# Binding a Glycine Loop Beside a Greasy Strand Face

How does an antibody hold a surface that is part oil, part charge and part bare backbone? That is the problem posed by the DUF1488 domain-containing protein from Variovorax. Its site combines strands bearing aliphatic and aromatic side chains, an arginine and a glutamate that need polar or charged partners, and a glycine-rich loop that offers a binder little except its backbone.

The structures and binding outcomes described here all come from a computational structure predictor; none was measured in a laboratory.

Target sequence: MTNAINLKDSHLIEFSVYSGGQRIICFIRYEALKDHLGATSGSVVDVLEANRGCIDPVAIRVANRTPDGGHVIVETSDL

Starting Fv, the first parent sequence: VH: EVQLVESGGGLIQPGGSLRLSCAASGLIGDNYAMSWVRQAPGKGLEWVSVIITPDNARYADSVKGRFTISRDNSKNTLYLQMNSLRAEDTAVYYCARRLQFSASWGQGTLVTVSS VL: DIQMTQSPSSLSASVGDRVTITCQASQDIGDYLNWYQQKPGKAPKLLIYDASNLATGVPSRFSGSGSGTDFTFTISSLQPEDIATYYCQQFSPSRSTFGQGTRLEIK

The predicted pose of the binder on its target:
């Protein structure tokens, strides 16, 4: 798994998923992890890493509607 | 590829303010991180700031509290508001758009902070 | 903060030589490392992204390898137009650190 970057001041986590050998740069909001996956502000990175199995496919679906070369933003509503 | 053109550089005294602009020929919307990178004369590249979303901007420690990055997506323009300028802020300032597999850089605008 | 250390700081080589530049990260950065070429008076040009991928339009004599903390940039056969300063960069959209640069000259 690639290392996530915790953007505490912005309440975002940057992470990467891979599709067809291509790296897709993604962000997920703390809110999505807290509201849907039971995270606290102190556990958001652990919760993300534990739930990559369901988060990564969502990120890839969001990538399909993201402008070419742009980064993916996983919103609370995407979960 | 997007073409990026910086403007607003010049000579300013310490403590002064300048606003840099970066006009883009294409989209710089919320799915594209936009950044400022500077290079002091004869020195290496130094990352200054990035804006990822309207509410997510980050800054190098050396400029935090003094510089503000922003963008106007309707005008395809990135800004850097620089306050409380110091001699060590003297540099060529580049704006950049980084895609996953390419990067676009402007030609730079010179800021000289000198009394 | 992540520190990026390049070696050497400068080098001279002959046309046709194989040139190798290294970059070391202060912590594990996966493969999130880019290489740039900068000629005097010009903006940097991306050559390699994510450690080993050639950027669009970049000649195949340029290559990169490595992951984690140790990275290598190679020019397989040096050309006169390759005179420049080369920078490694730890990169993500949300944070970035450049190495101090390697000046490359032709003998």
């Amino acid at each position: 798994m690639t290392n996530a970057i915790n953007l505490k001041d912005s309440h975002l986590i940057e992470f990467s998923v891979y599709s067809g050998g291509q790296r897709i740069i993604c962000f997920i909001r703390y809110e999505a992890l807290k509201d849907h996956l039971g995270a606290t502000s102190g556990s958001v990175v652990d919760v993300l890493e534990a739930n990559r199995g369901c988060i990564d496919p969502v990120a890839i679906r969001v990538a399909n509607r993201t402008p070419d070369g742009g980064h993916v933003i996983v919103e609370t509503s995407d979960l | 590829e997007v073409q990026l053109v910086e403007s607003g550089g010049g000579l300013i005294q310490p403590g002064g303010s300048l606003r840099l602009s970066c006009a883009a020929s294409g989209l710089i919307g919320d799915n594209y991180a936009m950044s400022w990178v500077r290079q002091a004369p004869g020195k290496g590249l130094e990352w200054v700031s990035v804006i990822i979303t309207p509410d997510n901007a980050r800054y190098a420690d050396s400029v935090k509290g003094r510089f503000t990055i922003s963008r106007d997506n309707s005008k395809n323009t990135l800004y850097l508001q620089m306050n409380s300028l110091r001699a060590e802020d003297t540099a060529v300032y580049y704006c950049a758009r980084r895609l996953q597999f390419s990067a676009s850089w402007g030609q730079g605008t010179l800021v000289t902070v000198s009394s | 903060d992540i520190q990026m250390t390049q070696s050497p700081s400068s080098l001279s080589a002959s046309v046709g030589d194989r040139v190798t530049i290294t970059c070391q990260a202060s912590q594990d950065i996966g493969d999130y490392l880019n290489w740039y070429q900068q000629k005097p008076g010009k903006a940097p040009k991306l050559l390699i992204y994510d450690a080993s991928n050639l950027a669009t339009g970049v000649p195949s004599r340029f290559s990169g390898s490595g992951s984690g903390t140790d990275f290598t940039f190679t020019i397989s056969s040096l050309q006169p137009e390759d005179i420049a300063t080369y920078y490694c960069q730890q990169f993500s959209p949300s944070r970035s650190t450049f190495g101090q640069g390697t000046r490359l000259e032709i003998k």

Residues are numbered sequentially along each chain. Binder residues carry the label VH or VL; the others belong to the target.

In the starting model, the VH covers the loop from Thr66 to His71, while the VL reaches Glu14, Arg23 and the greasy residues Leu7, Ile25 and Phe27.

## The glycine loop and the strand face

What does a hydroxyl at the tip of CDR-H3 do, combined with a new acid in CDR-L1? The mutant is VH F101Y + VL G30D. VH Phe101 packs on the target's Gly69; VL Gly30 has no steady contact.

Result: The mutant scores below the parent sequence, which stays in place. The model gives neither new side chain a dependable position, so the contacts do not explain the drop.

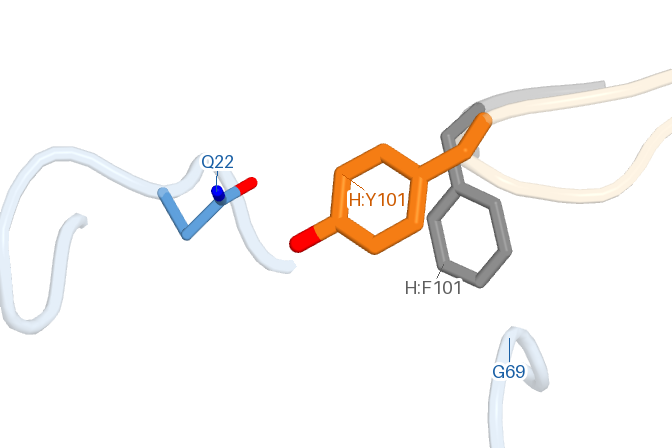
VH F101Y laid onto the parent pose, with the old side chain gray, the new one orange and the target's Gln22 and Gly69 blue. These views use one predicted model apiece and draw its polar contacts as dashes; the discussion ignores those that don't recur across predictions.

Can CDR-L3 carry a large ring near Glu14? The mutant is VH R58H + VL S92Y. VH Arg58, in CDR-H2, packs on the target's Leu7, and VL Ser92 hydrogen-bonds to Glu14.

Result: This pair is predicted to diminish binding, and the parent sequence is kept. Tyrosine is much bulkier than serine, so crowding near Glu14 is a plausible inference, but the new placements are uncertain and VH R58H may contribute.

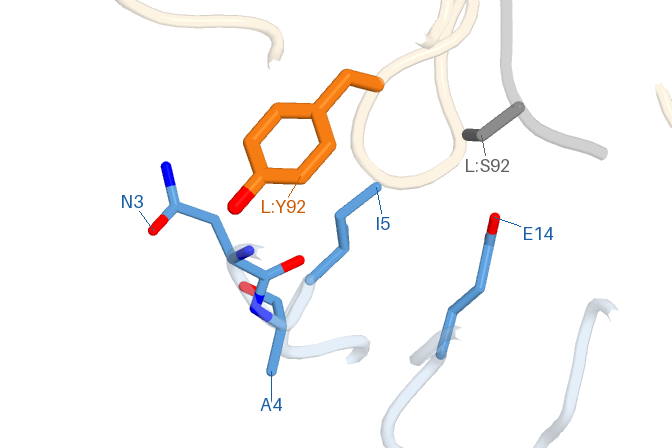
VL S92Y laid onto the parent pose, near the target's Asn3, Ala4, Ile5 and Glu14.

What if three loops change together? The mutant is VH A33Y + VH Q100N + VL P93R. VH Ala33 (CDR-H1) only grazes His71, VH Gln100 (CDR-H3) packs on Ile25, and VL Pro93 (CDR-L3) packs on Ile25 and Phe27.

Result: The triple mutant is predicted to destabilize the complex severely, so none of it is carried forward. One likely factor is the arginine, whose charge is a poor match for the greasy target pair that proline covers. The three effects cannot be separated.

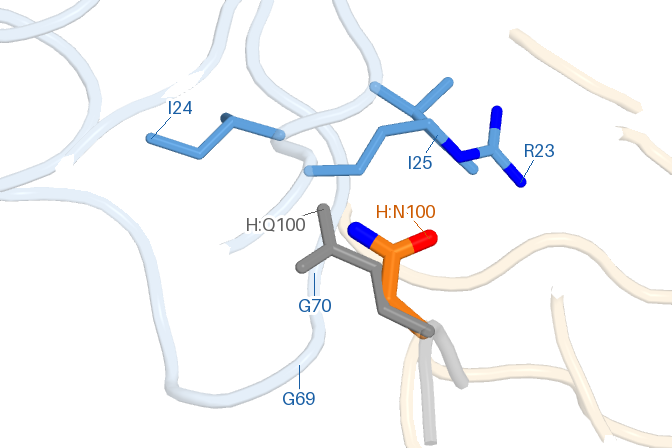
VH Q100N laid onto the parent pose, with the target's Arg23, Ile24, Ile25, Gly69 and Gly70.

Would an uncharged aromatic ring serve better on that greasy patch? The mutant is VH F101Y + VL P93Y, placing tyrosine in both CDR-H3 and CDR-L3.

Result: Predicted affinity is much lower, and the parent sequence remains. Tyrosine can pack on oily surfaces, so polarity alone is not an obvious culprit. With no reliable placement for either ring, the cause stays open.

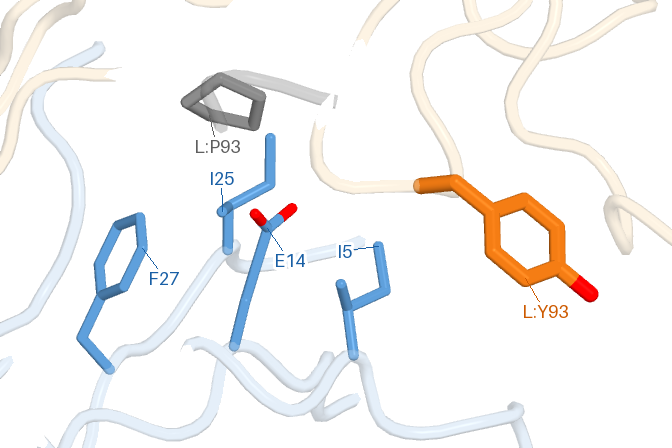
VL P93Y laid onto the parent pose, near the target's Ile5, Glu14, Ile25 and Phe27.

## Around the target's Arg23

How do the VL aromatics share the work beside Arg23? The mutant is VL Y32F + VL F91W. VL Tyr32, in CDR-L1, packs on Arg23 and hydrogen-bonds to Ser16; VL Phe91, in CDR-L3, has no steady target contact.

Result: The mutant scores above its parent, and both substitutions are carried forward. VL Phe32 still packs on Arg23 but loses the bond to Ser16, while VL Trp91 now packs on Ile25. Tryptophan's larger aromatic surface may help pay for that loss, and for VH Phe101 letting go of Gly69, though the pair is untested apart.

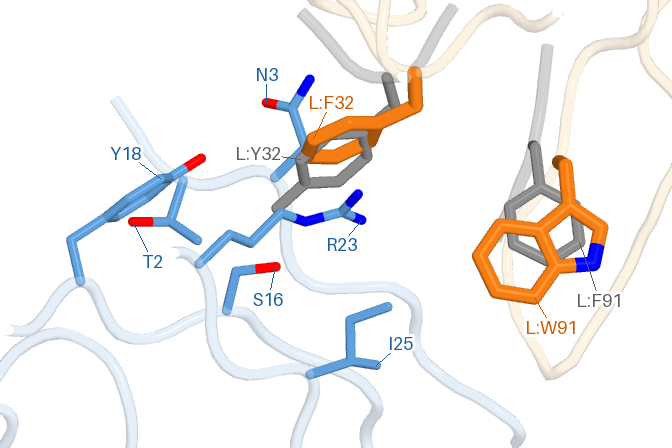
VL Y32F and VL F91W, with the target's Thr2, Asn3, Ser16, Tyr18, Arg23 and Ile25.

Does an acid suit Arg23 better, if CDR-H1 changes too? The mutant is VH D30T + VH Y32I + VL F32D. The backbone of VH Asp30 hydrogen-bonds to His71. VH Tyr32 packs on Pro67 and Gly70, and its side chain bonds to the backbone of Asp68.

Result: The complex is predicted to be strongly destabilized, and the parent sequence holds. Isoleucine has neither tyrosine's ring nor its hydroxyl, a likely handicap at VH 32. An acid near Arg23 is reasonable by charge, but this combination cannot judge it alone.

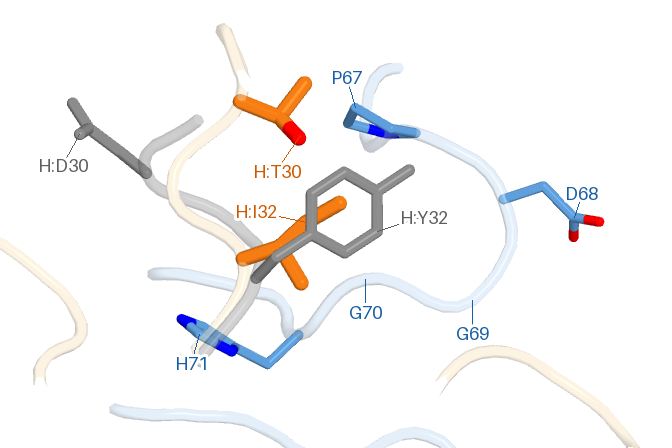
VH Y32I and VH D30T laid onto the parent pose, with the target's Pro67, Asp68, Gly69, Gly70 and His71.

## CDR-H1 over the loop, CDR-L3 at Glu14

Can greasy side chains replace polar ones at both ends of the site? The mutant is VH N31I + VL S92W + VL P93L. VH Asn31 packs on Thr66 and Pro67 and bonds to His71 through both its backbone and its side chain.

Result: Far below the parent is where this mutant scores, and all three substitutions are dropped. Isoleucine's side chain cannot hydrogen-bond, so it cannot replace asparagine's link to the His71 backbone. That probably contributes, alongside unresolved effects from the two CDR-L3 changes.

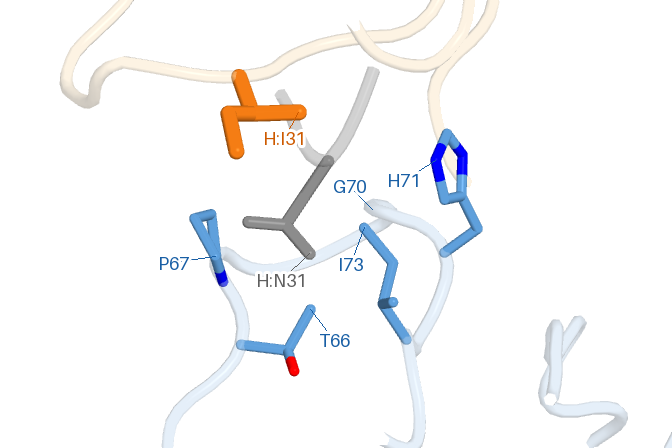
VH N31I laid onto the parent pose, near the target's Thr66, Pro67, Gly70, His71 and Ile73.

What follows from lengthening two acids and adding a lysine? The mutant is VH D30E + VL D28E + VL S94K. VL Asp28 merely grazes Asn3, while VL Ser94 packs on Leu7 and bonds to Glu14 through both backbone and side chain.

Result: Binding is predicted to be greatly diminished, leaving the parent sequence unchanged. Lysine's charge could attract Glu14, yet it is far larger than serine and may not fit the same close contacts. The model does not place it confidently.

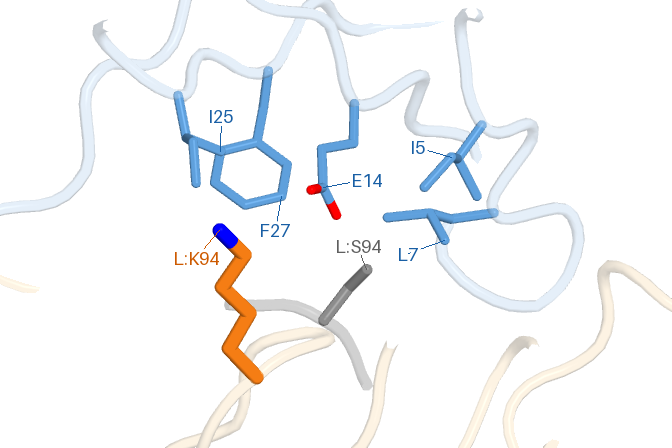
VL S94K, with the target's Ile5, Leu7, Glu14, Ile25 and Phe27.

## CDR-H2 and CDR-H3 beside the loop

Can the VH give up a charge and a greasy side chain? The mutant is VH R58Q + VH L99T + VL G30D. VH Arg58 packs on Leu7, and VH Leu99, in CDR-H3, packs on Gly69.

Result: The complex is predicted to be more stable, and the mutant becomes the parent sequence. VH Thr99 keeps the Gly69 contact, suggesting that a smaller side chain suffices there. VH Gln58 only grazes Leu7 and Ser10, and VL Asp30 only grazes Asn3, so the contacts do not explain the gain.

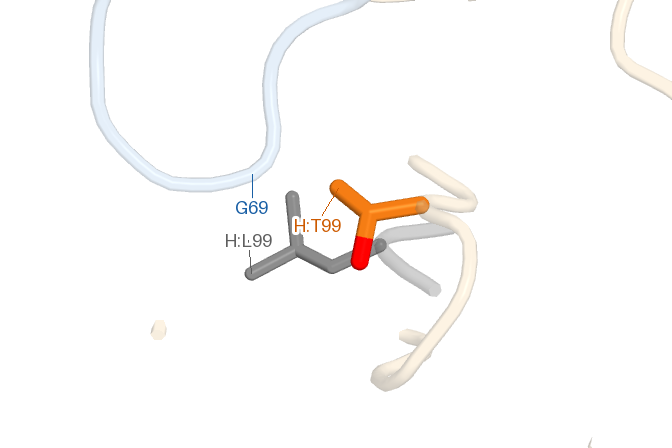
VH L99T beside the target's Gly69.

How much depends on the VH Tyr32 side chain? The mutant is VH Y32G + VH F101H + VL F32I. In this parent, VH Tyr32 packs on Pro67, Gly69 and Gly70 and bonds to the Asp68 backbone.

Result: A large drop in predicted affinity sends all three back. Glycine has no side chain to make those contacts, and the neighboring VH Asp30 and Asn31 also lose some of theirs. VL Ile32 still packs on Arg23, and VL Asp31 gains a salt bridge to it, so the visible losses lie on the VH side.

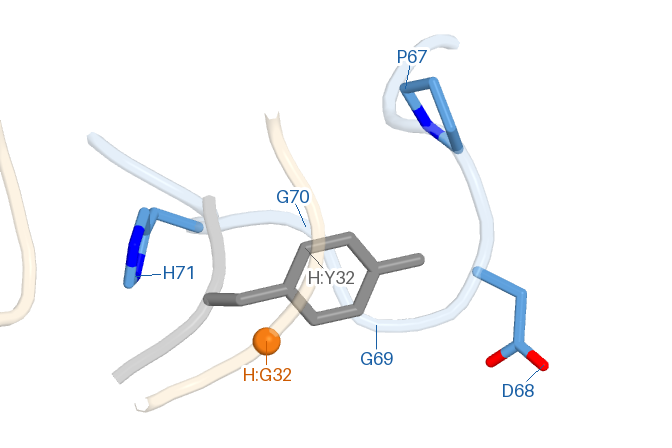
VH Y32G, with the target's Pro67, Asp68, Gly69, Gly70 and His71.

Does histidine, a smaller ring that can also hydrogen-bond, work at VH 32? The mutant is VH Y32H + VH F101I + VL P93L.

Result: The mutant scores below the parent sequence, which is retained. VH His32 packs only on Gly69, though its backbone bonds to His71, and VH Asn31 loses its packing on Thr66 and Pro67. Histidine's smaller ring may cover less of the loop. VL Leu93 holds Ile25 and Phe27, and VH Ile101 makes no steady contact.

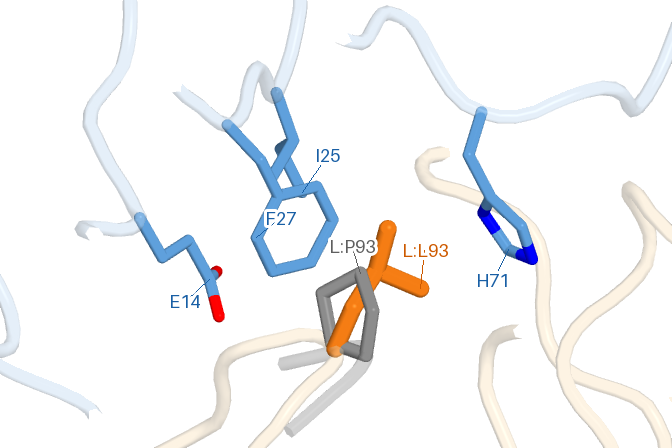
VL P93L, with the target's Glu14, Ile25, Phe27 and His71.

And histidine with greasier neighbors? The mutant is VH D30I + VH Y32H + VH N56L. VH Asn56, in CDR-H2, packs on Ser10 and Leu12 and hydrogen-bonds to Ser10.

Result: Binding is again predicted to be diminished, with no change to the parent. VH His32 bonds to the backbones of Asp68 and Gly70, and VH Leu56 packs on Leu12 and Phe27. These apparently do not repay the lost contacts of VH Asp30 and Asn31 with the loop.

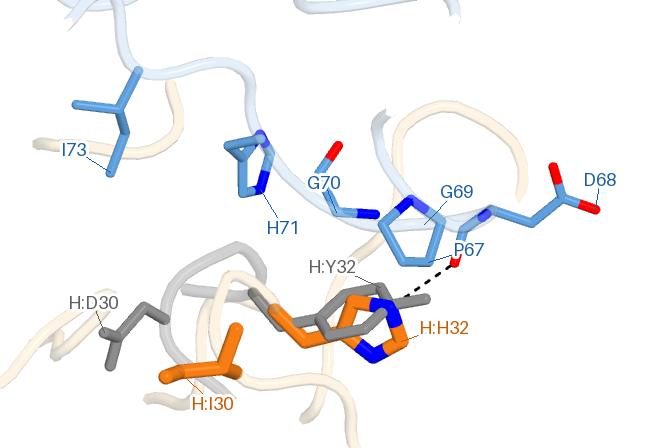
VH Y32H and VH D30I, near the target's Pro67, Asp68, Gly69, Gly70, His71 and Ile73.

## The polar edge of the loop

Will a shorter polar residue do at VH 31? The mutant is VH N31T + VH F101R + VL P93S. VH Asn31 now packs on Gly70 as well as Thr66 and Pro67.

Result: The complex is predicted to be strongly destabilized, and the parent sequence survives intact. Threonine can hydrogen-bond but is shorter than asparagine, so it may not span the same contacts. The uncertain model cannot separate this from the other two changes.

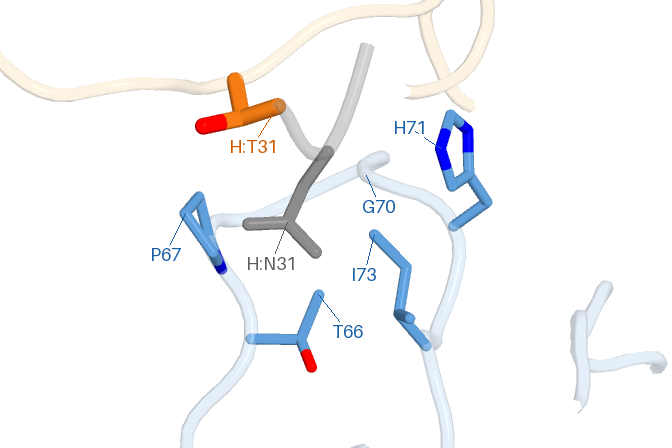
VH N31T laid onto the parent pose, with the target's Thr66, Pro67, Gly70, His71 and Ile73.

Can charge stand in for a ring in CDR-H1 while CDR-L3 loses its hydroxyls? The mutant is VH Y32E + VL S92I + VL S94A.

Result: Predicted affinity is far lower, so nothing is adopted. Isoleucine and alanine cannot make the side-chain hydrogen bonds that both serines offer Glu14, which probably hurts. Glutamate also lacks tyrosine's ring, and no single substitution can be blamed.

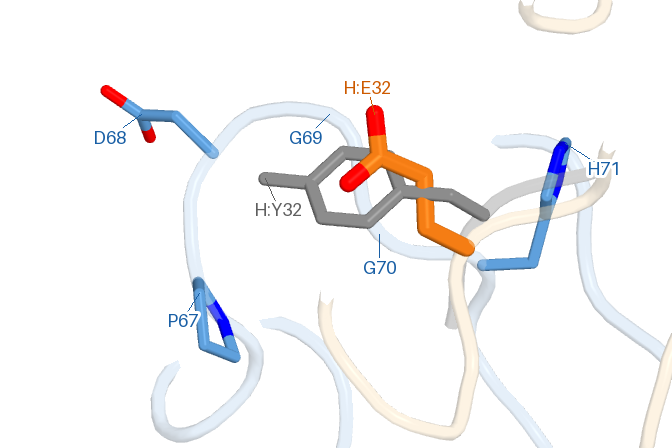
VH Y32E, near the target's Pro67, Asp68, Gly69, Gly70 and His71.

What if two side chains are trimmed and CDR-H3 gains a hydroxyl? The mutant is VH N56A + VH F101Y + VL F32A. In this parent, VH Phe101 has no steady contact, and VL Phe32 packs on Arg23.

Result: The mutant scores above the parent sequence and replaces it. VH Ala56 and VL Ala32 keep only glancing contacts, but VH Tyr101 packs on Asp68 and Gly69 and hydrogen-bonds to Asp68, a bond phenylalanine's side chain cannot make. VH Gln100 gains bonds to Arg23 and Gly69, and VL Asp31 gains a salt bridge with Arg23. These gains plausibly outweigh the losses, but the credit is shared.

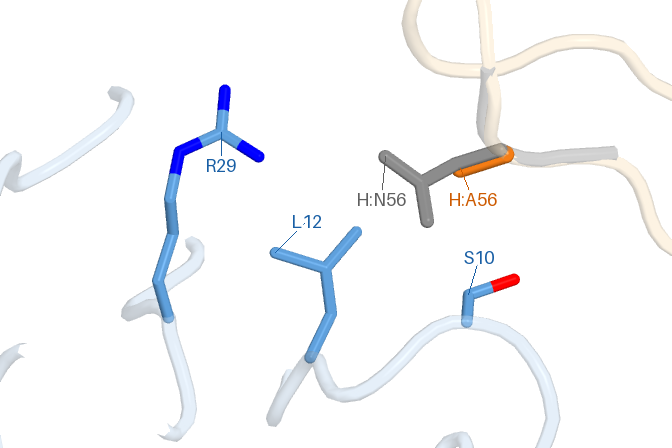
VH N56A, with the target's Ser10, Leu12 and Arg29.

Does leucine suit CDR-H1, with an arginine facing Glu14? The mutant is VH N31L + VH Y32L + VL S94R.

Result: Binding is predicted to fall sharply, and the parent sequence stays. Leucine's side chain cannot hydrogen-bond, so the side-chain links from VH 31 and 32 to the loop backbone are unavailable. VL Arg94 has a charge opposite to Glu14's, but the model gives it no secure position.

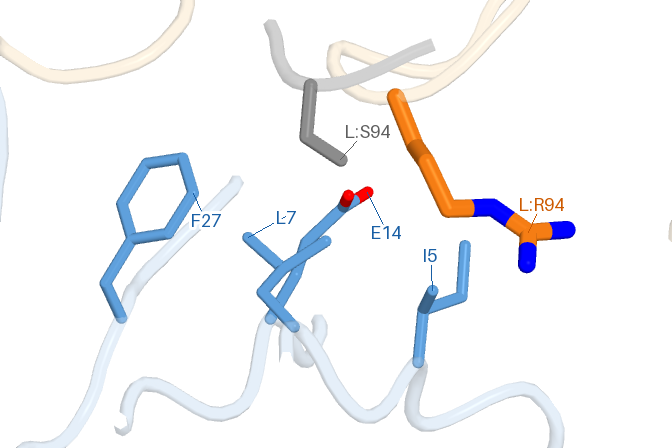
VL S94R, with the target's Ile5, Leu7, Glu14 and Phe27.

Can a large CDR-H3 ring make up for a small residue in CDR-H1? The mutant is VH Y32S + VH T99Q + VH Q100W.

Result: The mutant scores below the parent, which is kept. VH Ser32 and VH Trp100 only graze the loop, while VH Gln99 still packs on Gly69. Tryptophan lacks glutamine's amide, a likely reason the bond to the Arg23 backbone disappears. New backbone bonds from VH Ala33 and Ile51 do not appear to compensate.

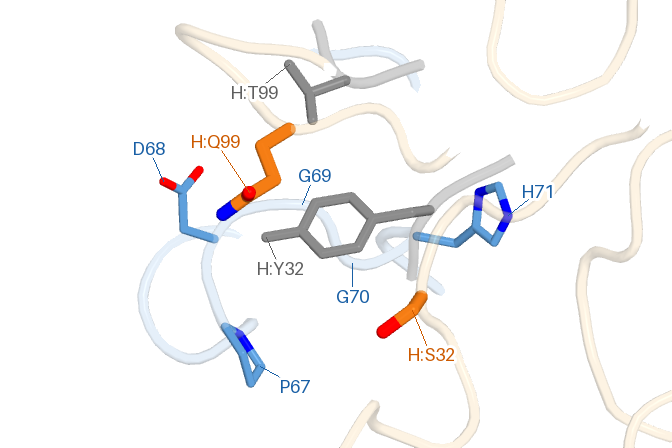
VH Y32S and VH T99Q, near the target's Pro67, Asp68, Gly69, Gly70 and His71.

## The finished interface

The best design carries VH N56A + R58Q + L99T + F101Y and VL G30D + Y32A + F91W. It scores far above the starting Fv, with moderate confidence in its modelled interface. VL Trp91 no longer shows a steady contact there.

Final Fv: VH: EVQLVESGGGLIQPGGSLRLSCAASGLIGDNYAMSWVRQAPGKGLEWVSVIITPDAAQYADSVKGRFTISRDNSKNTLYLQMNSLRAEDTAVYYCARRTQYSASWGQGTLVTVSS VL: DIQMTQSPSSLSASVGDRVTITCQASQDIDDALNWYQQKPGKAPKLLIYDASNLATGVPSRFSGSGSGTDFTFTISSLQPEDIATYYCQQWSPSRSTFGQGTRLEIK

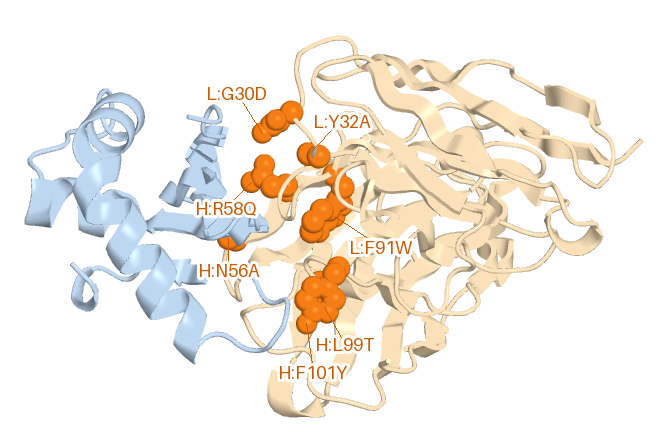
The whole final complex, with the target pale blue, the binder pale orange and the side chains that differ from the start shown as orange spheres.

## What this target wants from a binder

The predictions favor a polar, aromatic grip on the glycine loop. VH Tyr32 supplies both a ring and a hydroxyl; Ile, Gly, His, Glu, Leu and Ser all appear in mutants that score lower. VH Asn31 reaches the His71 backbone, and its Ile, Thr and Leu replacements fare no better. Each was tested in company, so these are consistent patterns rather than isolated proofs.

In CDR-H3, the predictions favor glutamine at VH 100 and accept threonine at VH 99. Tyrosine at VH 101 depends on context: it is present in two lower-scoring mutants before joining a successful one.

On the strand side, they favor keeping VL Pro93 against Ile25 and Phe27, and small, hydroxyl-bearing serines at VL 92 and 94 near Glu14. Bulky replacements at either serine, and alanine at VL 94, occur only in mutants that lose ground. Arg23 is best met by acids at VL 31 and 50, while VL 32 can shrink to alanine in the right setting.

The advice is to preserve the loop's hydrogen-bonding partners, avoid purely greasy side chains at VH 31 and 32, and avoid bulk at VL 92 and 94. VH 56 and 58 tolerate trimming or loss of charge in the successful combinations, which makes them reasonable places to explore.